# Nanobody edits against a DUF910 family protein

The target is a DUF910 family protein from Lactobacillales.

Target sequence: MAIASRNYRTLYDVQQLLKEFNVFVYVGKRLYDIELMAIELDNLYQSGVVDNSTYTKAKIVLRKEHREEQTRIKRGKLY

Starting nanobody, numbered sequentially along the chain: ELQLVESGGGLVQAGGSLTVSCAASGFTSDVVYMHWSRQAPGKERELVATITSLGLLGYADTVKGRFTISRDNAKNTLYLQMNSLKPEDTAMYYCAREDSENVDEVYWGQGTQVTVSG

Here is the predicted structure of the unmutated complex.
């Protein structure tokens, strides 16, 4: 499947995109991994190896995953 | 109302320093990422520096070692300290916020002009 035509729905999908450019993010804390992936995705886009469509789709996934993880952390503190 | 307002731009000689600021107001959601981008005349907007909710930092290669992004959460203010300025740093500098509530949106300020002569 071509990178530009790929659907991006989950964090795993973004991890696979990054792996195709030899970028590996495995810190082991989910929020930390999400934020590092966002920085690395920015780097790939700035270098021109990832087009705007792919970058936008992947960034939306990372923001969504970030929101969900932040919400989970907040609710865990209240429980 | 949601606002990002940049300030602190101006004219500076090559080799000089300048700090630009971005005041955020009206946001009730959690910040995900904030960043500075810049656009020189006739060029595309480019990402300059990023700070994440956990405090992780990203920099464009062209500014590494010269620029420092930081924030003051108590003041809801983002900063960019620019040292060793070069004429090629001349651009409109924009603050941006990637928000947790509106994941499809990036919020932008109006920009502040930085002009480096010399």
């Amino acid at each position: 499947m071509a990178i530009a035509s790929r659907n991006y729905r989950t964090l795993y999908d973004v991890q696979q995109l990054l792996k195709e450019f030899n970028v590996f993010v495995y810190v082991g804390k989910r929020l930390y991994d999400i934020e590092l992936m966002a920085i690395e995705l920015d780097n790939l886009y700035q270098s021109g190896v990832v087009d705007n469509s792919t970058y936008t789709k992947a960034k939306i996934v990372l923001r969504k995953e970030h929101r969900e993880e932040q919400t989970r952390i907040k609710r865990g503190k209240l429980y | 109302e949601l606002q990002l307002v940049e300030s602190g731009g101006g004219l500076v000689q090559a080799g000089g320093s300048l700090t630009v600021s971005c005041a955020a107001s009206g946001f009730t959601s959690d910040v995900v990422y904030m960043h500075w981008s810049r656009q020189a005349p006739g060029k595309e907007r480019e990402l300059v520096a990023t700070i994440t909710s956990l405090g992780l930092l990203g920099y464009a290669d062209t500014v590494k070692g010269r620029f420092t992004i930081s924030r003051d959460n108590a003041k809801n203010t983002l900063y960019l300290q620019m040292n060793s300025l070069k004429p090629e740093d001349t651009a409109m500098y924009y603050c941006a916020r990637e928000d947790s509530e509106n994941v499809d949106e990036v919020y932008w300020g109006q920009g502040t002009q930085v002009t480096v002569s010399g």

All structures and changes in binding described here are computed predictions, not measurements.

1. The first mutant is Ser53→Thr/Leu56→Tyr/Leu57→Ala, all in the binder's CDR2. Ser53 hydrogen-bonds to target Glu35 and His66, Leu56 lies against target Tyr32, Glu35 and Leu36, and Leu57 grazes target Ile39. The result is a large predicted loss against the starting design. No reliable pose emerges, so contacts cannot tell us which edit is responsible.

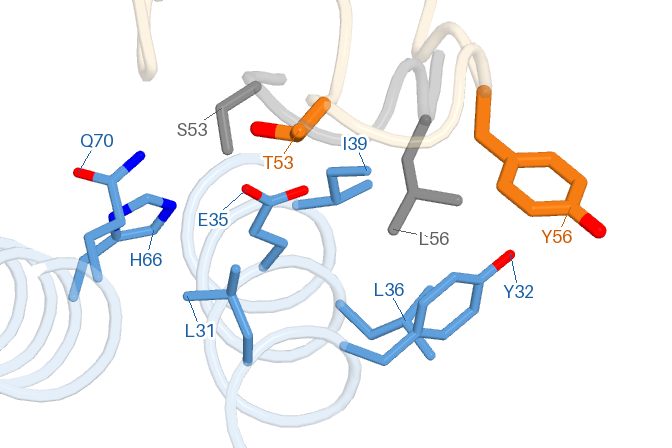
Leu56→Tyr and Ser53→Thr overlaid on the earlier pose, with old side chains gray, new ones orange, and target residues including Tyr32, Glu35 and His66 blue. Only one of the repeated predictions is pictured each time, with dashes for its possible hydrogen bonds; the description keeps to bonds found in a majority of the models.

2. Tyr33→Phe removes the hydroxyl from a CDR1 ring that rests on target Glu35, Ala38 and His66. The predicted effect is positive, and this becomes the best design so far. Phe33 keeps Glu35 and Ala38 and meets target Lys59 and Arg63 in place of His66, while binder Thr50 gains a hydrogen bond to target Asp42. The less polar ring probably settles better against the aliphatic stems of those charged side chains.

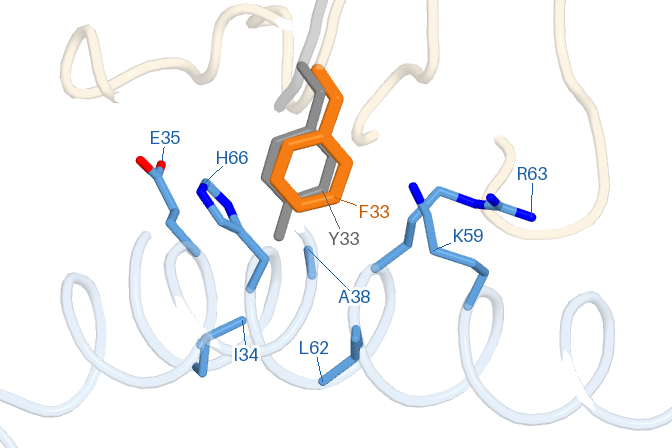
Tyr33→Phe among target Glu35, Ala38, Lys59, Arg63 and His66.

3. In Asp30→Asn/Val32→Ser/Leu57→Phe, the old residues supply, respectively, a salt bridge to target Lys74, packing against His66 and a glancing contact with Ile39. Compared with the Phe33 design, this is a predicted loss. Neither Asn30 nor Ser32 holds a steady contact, and Phe57 stays marginal, so a weakened CDR1 grip is the likely cause.

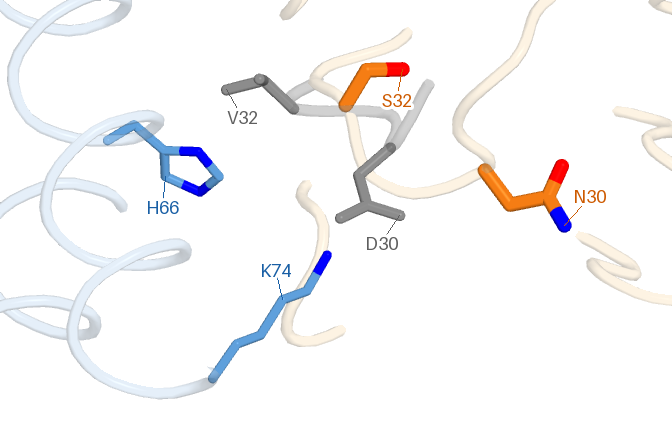
Val32→Ser and Asp30→Asn with target His66 and Lys74.

4. Next comes Leu54→Ile/Leu57→Gly. Leu54 nestles against target Leu31, Tyr32 and Glu35 and hydrogen-bonds to Glu35 through its backbone, whereas Leu57 only brushes target Ile39. The predicted effect is strongly negative, and the binder cannot be placed with confidence. Branching at 54 or extra flexibility at 57 might disturb the loop, but there are no contacts to check this against.

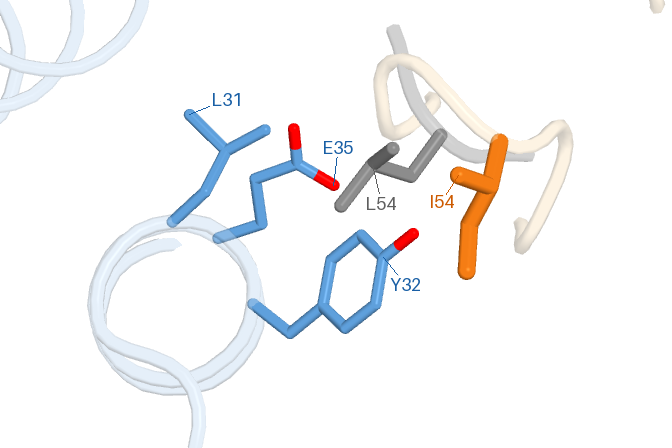
Leu54→Ile beside target Leu31, Tyr32 and Glu35.

5. Thr52→Val/Glu101→Asp alters CDR2 and CDR3. Thr52 hydrogen-bonds to target Glu35 and leans on it and Ile39, while Glu101 hardly reaches target Arg67. A large predicted loss follows, with no dependable pose. Valine has roughly threonine's shape without its hydroxyl, which makes the bond to Glu35 a suspect, although the two edits are not separated.

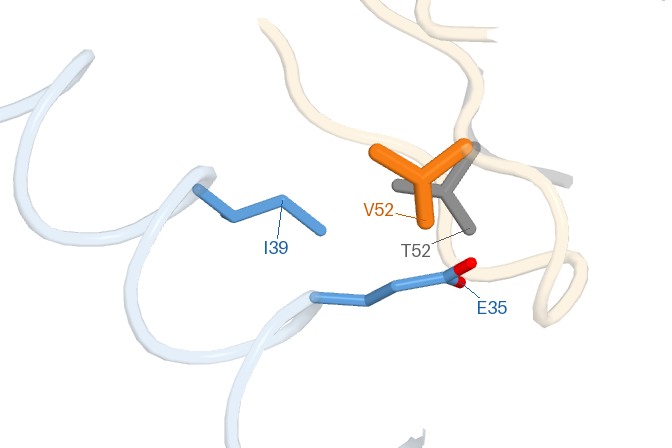
Thr52→Val overlaid on the earlier pose, near target Glu35 and Ile39.

6. Phe33→Lys/Glu98→Leu/Glu105→Gln changes three residues around target Arg63. Phe33 packs against it and target Lys59, Glu98 forms salt bridges to both, and Glu105 skims Arg63. The predicted loss is large, and no convincing complex is found. Adding a positive charge while removing two negative ones plausibly suits this basic patch poorly.

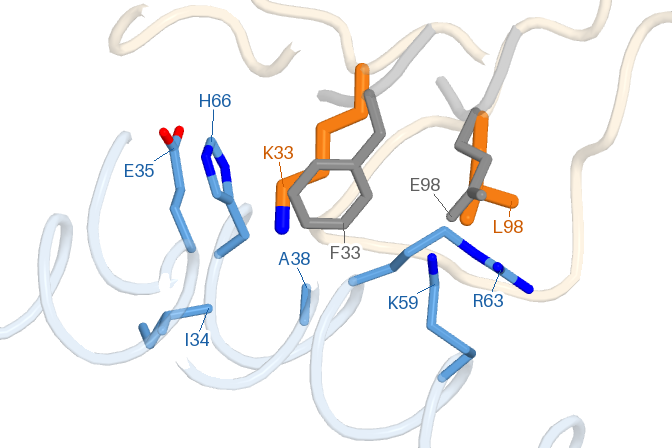
Phe33→Lys and Glu98→Leu overlaid on the earlier pose, with target Glu35, Lys59 and Arg63.

7. Asp104→Glu/Glu105→Lys edits two CDR3 residues at the rim: both lightly touch target Arg63, and Asp104 also grazes target Ile60. This mutant gives a predicted gain, and both edits are carried forward. Glu104 now packs against Ile60, Lys105 remains peripheral, and binder Thr50 loses its hydrogen bond to target Asp42. The longer reach at 104 may help, though the charge reversal at 105 could also contribute.

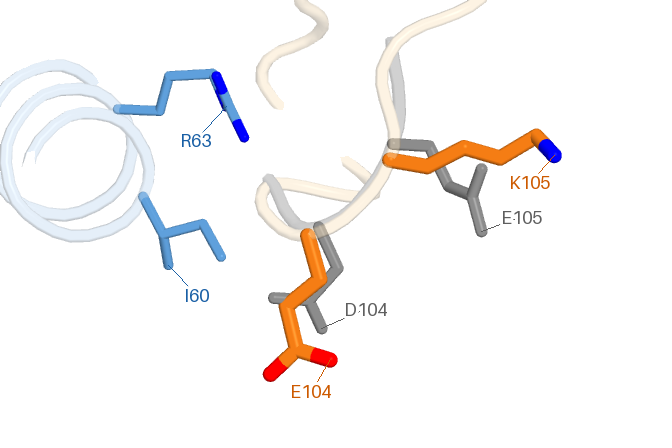
Asp104→Glu and Glu105→Lys near target Ile60 and Arg63.

8. Thr50→Arg/Leu54→Thr/Glu104→Trp spans three sites. Thr50 sits loosely by target Ile39 and Asp42, Leu54 covers target Leu31, Tyr32 and Glu35, and Glu104 rests on target Ile60. The predicted effect is strongly negative. Arg50 gains a salt bridge to Asp42 and Thr54 an extra hydrogen bond to Glu35, but position 54 loses Tyr32, Trp104 moves to target Thr56, and binder Phe33 leaves target Lys59. The new polar bonds apparently do not repay the disturbed packing.

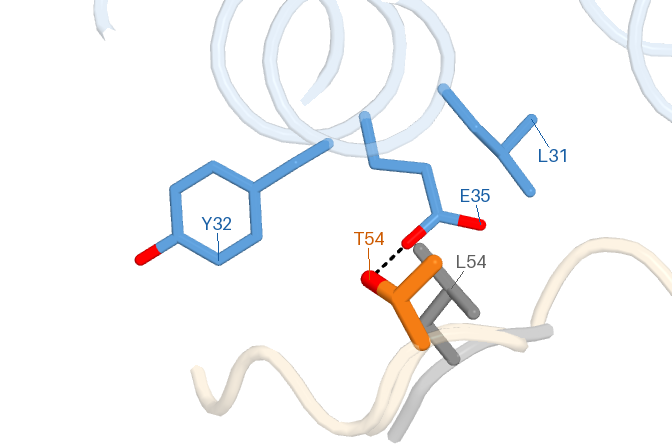
Leu54→Thr beside target Leu31, Tyr32 and Glu35.

9. Ser29→Gly/Leu57→Thr/Glu104→Tyr replaces a serine with no stable contact, a leucine just touching target Ile39, and the glutamate on target Ile60. There is a predicted gain, and all three edits join the best design so far. Tyr104 keeps Ile60 and adds packing and a hydrogen bond with target Lys64, while binder Ser100 settles against target Arg67. Gly29 and Thr57 add no contacts, so the tyrosine offers the most visible explanation, but its share is not isolated.

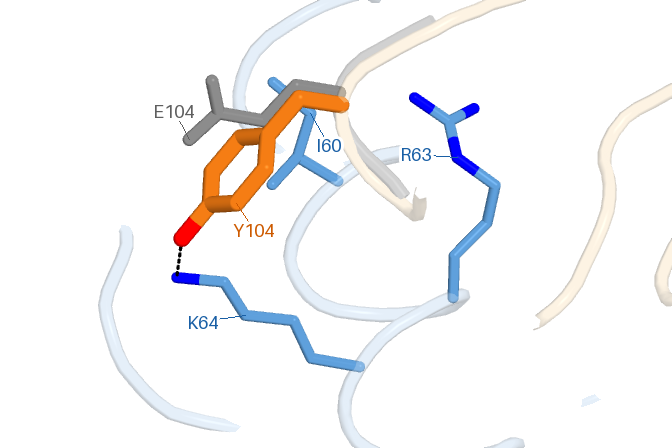
Glu104→Tyr with target Ile60, Arg63 and Lys64.

10. Val103→Asn changes a CDR3 residue that lies among target Arg63, Lys64 and Arg67, its backbone hydrogen-bonded to Arg63. This single edit brings a large predicted loss. Asn103 retains only a faint contact with Arg67, and binder Phe33 and Glu98 both lose target Lys59, although Tyr104 picks up the two arginines. Valine probably seats the loop on the nonpolar stems of these basic residues, a job poorly suited to an amide.

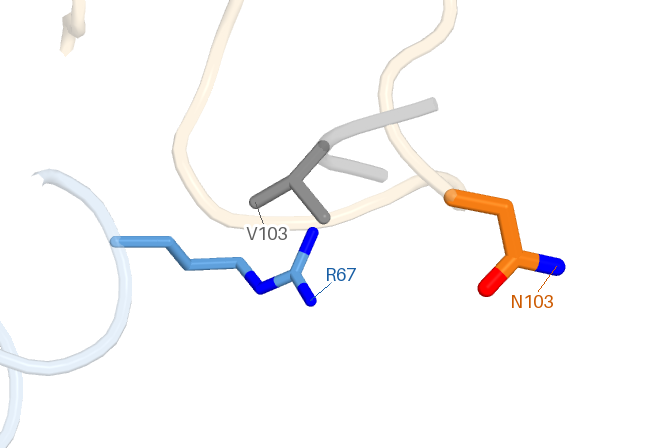
Val103→Asn near target Arg67, with the old binder overlaid on the new pose.

11. Ser53→Met/Leu54→Asp/Tyr59→Arg returns to CDR2, where Ser53 and Leu54 both hydrogen-bond to target Glu35 and Tyr59 skirts target Asn43 and Gln46. The predicted effect is sharply negative. Met53 and Arg59 make only fleeting contacts, Asp54 sits close to Glu35, and binder Tyr104 loses its hydrogen bond to target Lys64. Repulsion between the carboxylates likely compounds the loss of leucine packing.

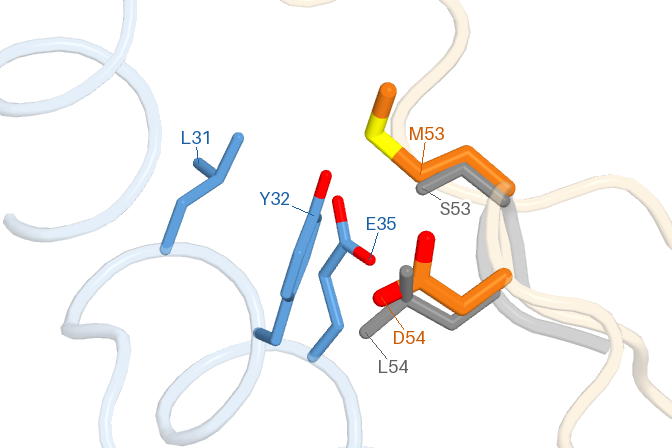
Ser53→Met and Leu54→Asp by target Leu31, Tyr32 and Glu35, with the old binder overlaid on the new pose.

12. Thr52→Asn puts an amide in place of the threonine that bonds to target Glu35 and abuts Ile39. The outcome is a large predicted loss, without a trustworthy pose to inspect. Polarity alone seems insufficient here; together with the mutant containing Val52, this suggests a need for both threonine's compact shape and its hydroxyl.

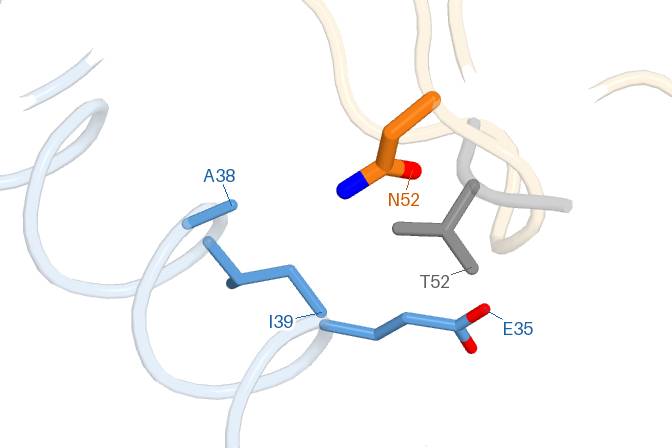
Thr52→Asn with target Glu35, Ala38 and Ile39.

13. Ser53→Leu/Glu101→Trp enlarges the serine bonded to target Glu35 and His66 and the glutamate at the edge of target Arg67. The predicted effect is negative. Leu53 keeps the backbone bond to Glu35 and trades the side-chain bonds for packing against target His66 and Gln70, while Trp101 scarcely engages. Bulk at 53 may be unwelcome, or an exposed tryptophan may carry a cost.

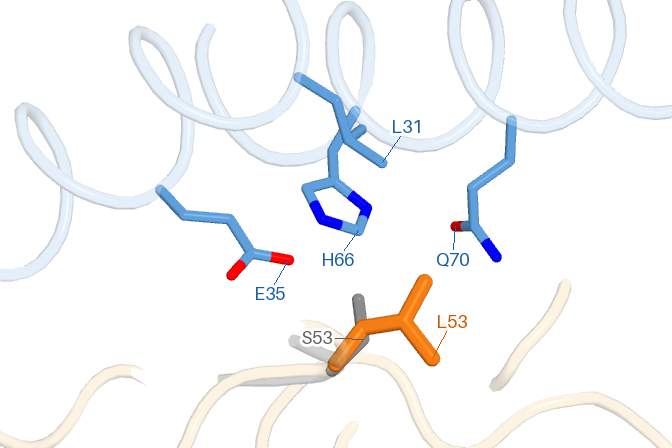
Ser53→Leu among target Leu31, Glu35, His66 and Gln70.

14. Leu54→Arg places a positive charge where leucine meets target Leu31, Tyr32 and Glu35. It produces a large predicted loss. The pose shifts, Arg54 only grazes Glu35, and that glutamate loses its packing with binder Phe33 and Leu56 and its bond to the Ser53 backbone. Leucine's hydrophobic fit appears to hold the surrounding contacts in register.

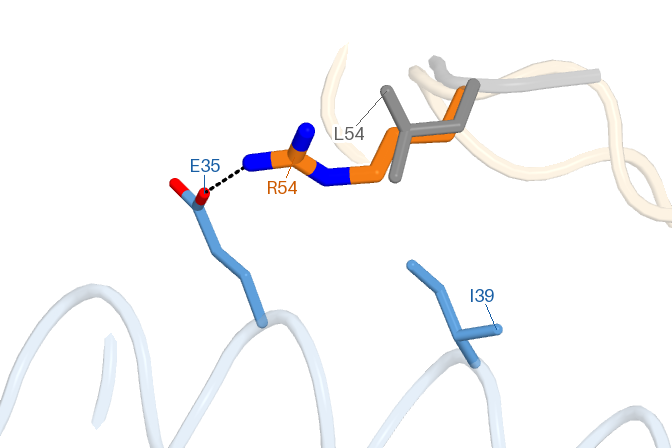
Leu54→Arg near target Glu35 and Ile39, with the old binder overlaid on the new pose.

15. Val32→Gly/Tyr104→Lys replaces a valine lying against target Arg63 and His66 and the tyrosine spanning target Ile60 and Lys64. A predicted loss results. Gly32 hardly meets His66, Lys104 keeps Ile60 but not Lys64, and binder Val103 leaves target Arg67. New contacts elsewhere, including a backbone bond from binder Val31 to target Gln70, seem not to compensate.

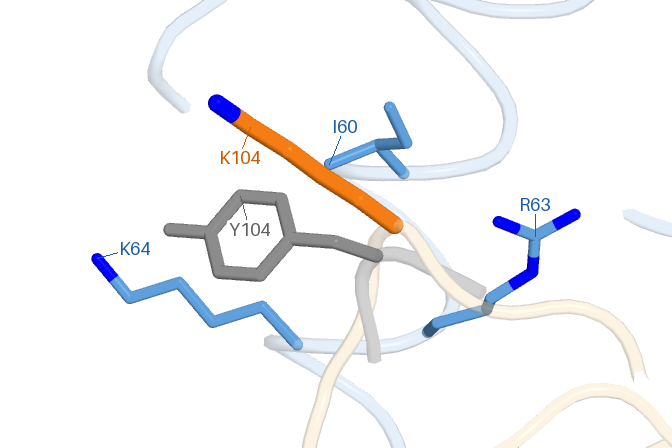
Tyr104→Lys with target Ile60, Arg63 and Lys64.

16. Ser53→His/Leu54→Asn/Val103→Asp changes the CDR2 pair around target Glu35 together with the valine on target Arg63, Lys64 and Arg67. The predicted effect is strongly negative, and the binding mode is left undefined. Making both hydrophobic residues polar is a plausible cause, consistent with earlier mutants, but no contacts confirm it.

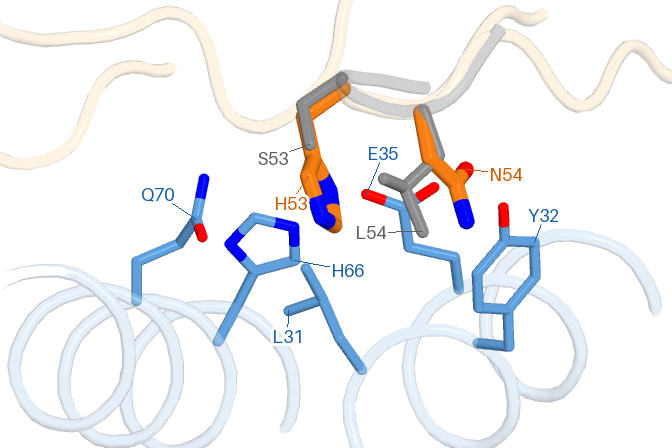
Leu54→Asn and Ser53→His overlaid on the earlier pose, with target Leu31, Tyr32, Glu35 and His66.

17. Ser53→Ala removes the hydroxyl that bonds to target Glu35 and His66. Predicted binding is essentially unchanged, and the best design so far keeps its serine. Ala53 retains the backbone bond to Glu35, and binder Ala60 gains a contact with target Gln46. Small size and backbone geometry therefore seem to matter more here than the hydroxyl.

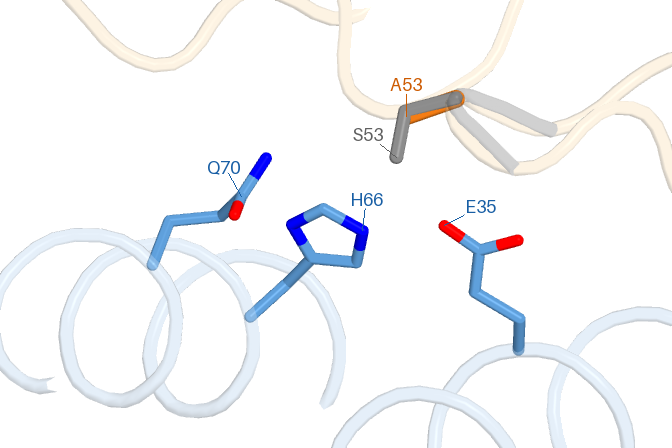
Ser53→Ala with target Glu35, His66 and Gln70.

The best design overall is mutant 9, which differs from the start by Ser29→Gly/Tyr33→Phe/Leu57→Thr/Asp104→Tyr/Glu105→Lys. It shows a large predicted gain over the starting nanobody, with a confidently modelled interface.

Final sequence: ELQLVESGGGLVQAGGSLTVSCAASGFTGDVVFMHWSRQAPGKERELVATITSLGLTGYADTVKGRFTISRDNAKNTLYLQMNSLKPEDTAMYYCAREDSENVYKVYWGQGTQVTVSG

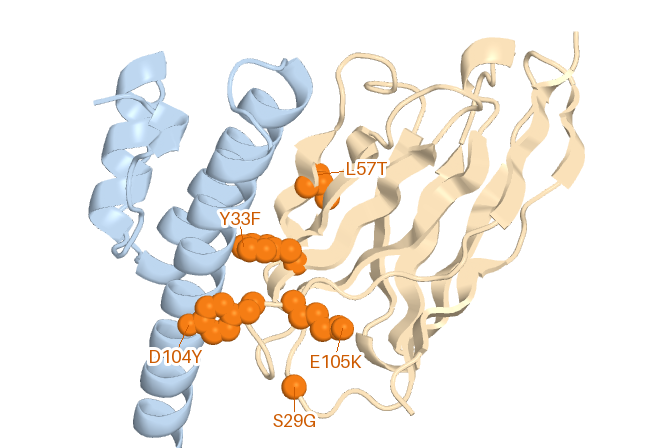
The whole final complex, with the target pale blue, the binder pale orange, and side chains that differ from the start as orange spheres.

On this helical target, the predictions favor a binder that surrounds Glu35 with CDR2 hydrogen bonds and supports them with hydrophobic packing. That means threonine at binder position 52, a small serine or alanine at 53, and leucine at 54 against target Leu31 and Tyr32. In CDR1, phenylalanine is preferred to tyrosine at 33. Binder Asp30, Val32 and Leu56 look worth keeping, though they change only alongside other edits, and framework Leu47, on target Asp42 and Gln46, is untested.

Along the target's basic stretch from Lys59 to Arg67, the favored design offers an acid at binder position 98, valine at 103 and tyrosine at 104, with only the valine tested alone. Binder positions 29, 57 and 105 make little contact and accept at least some change. The predictions argue most directly against asparagine at 52 or 103 and arginine at 54, and more tentatively against other replacements of Leu54 or bulk at 53. Even beside charged target residues, they favor preserving snug nonpolar packing over trading it for a possible polar bond.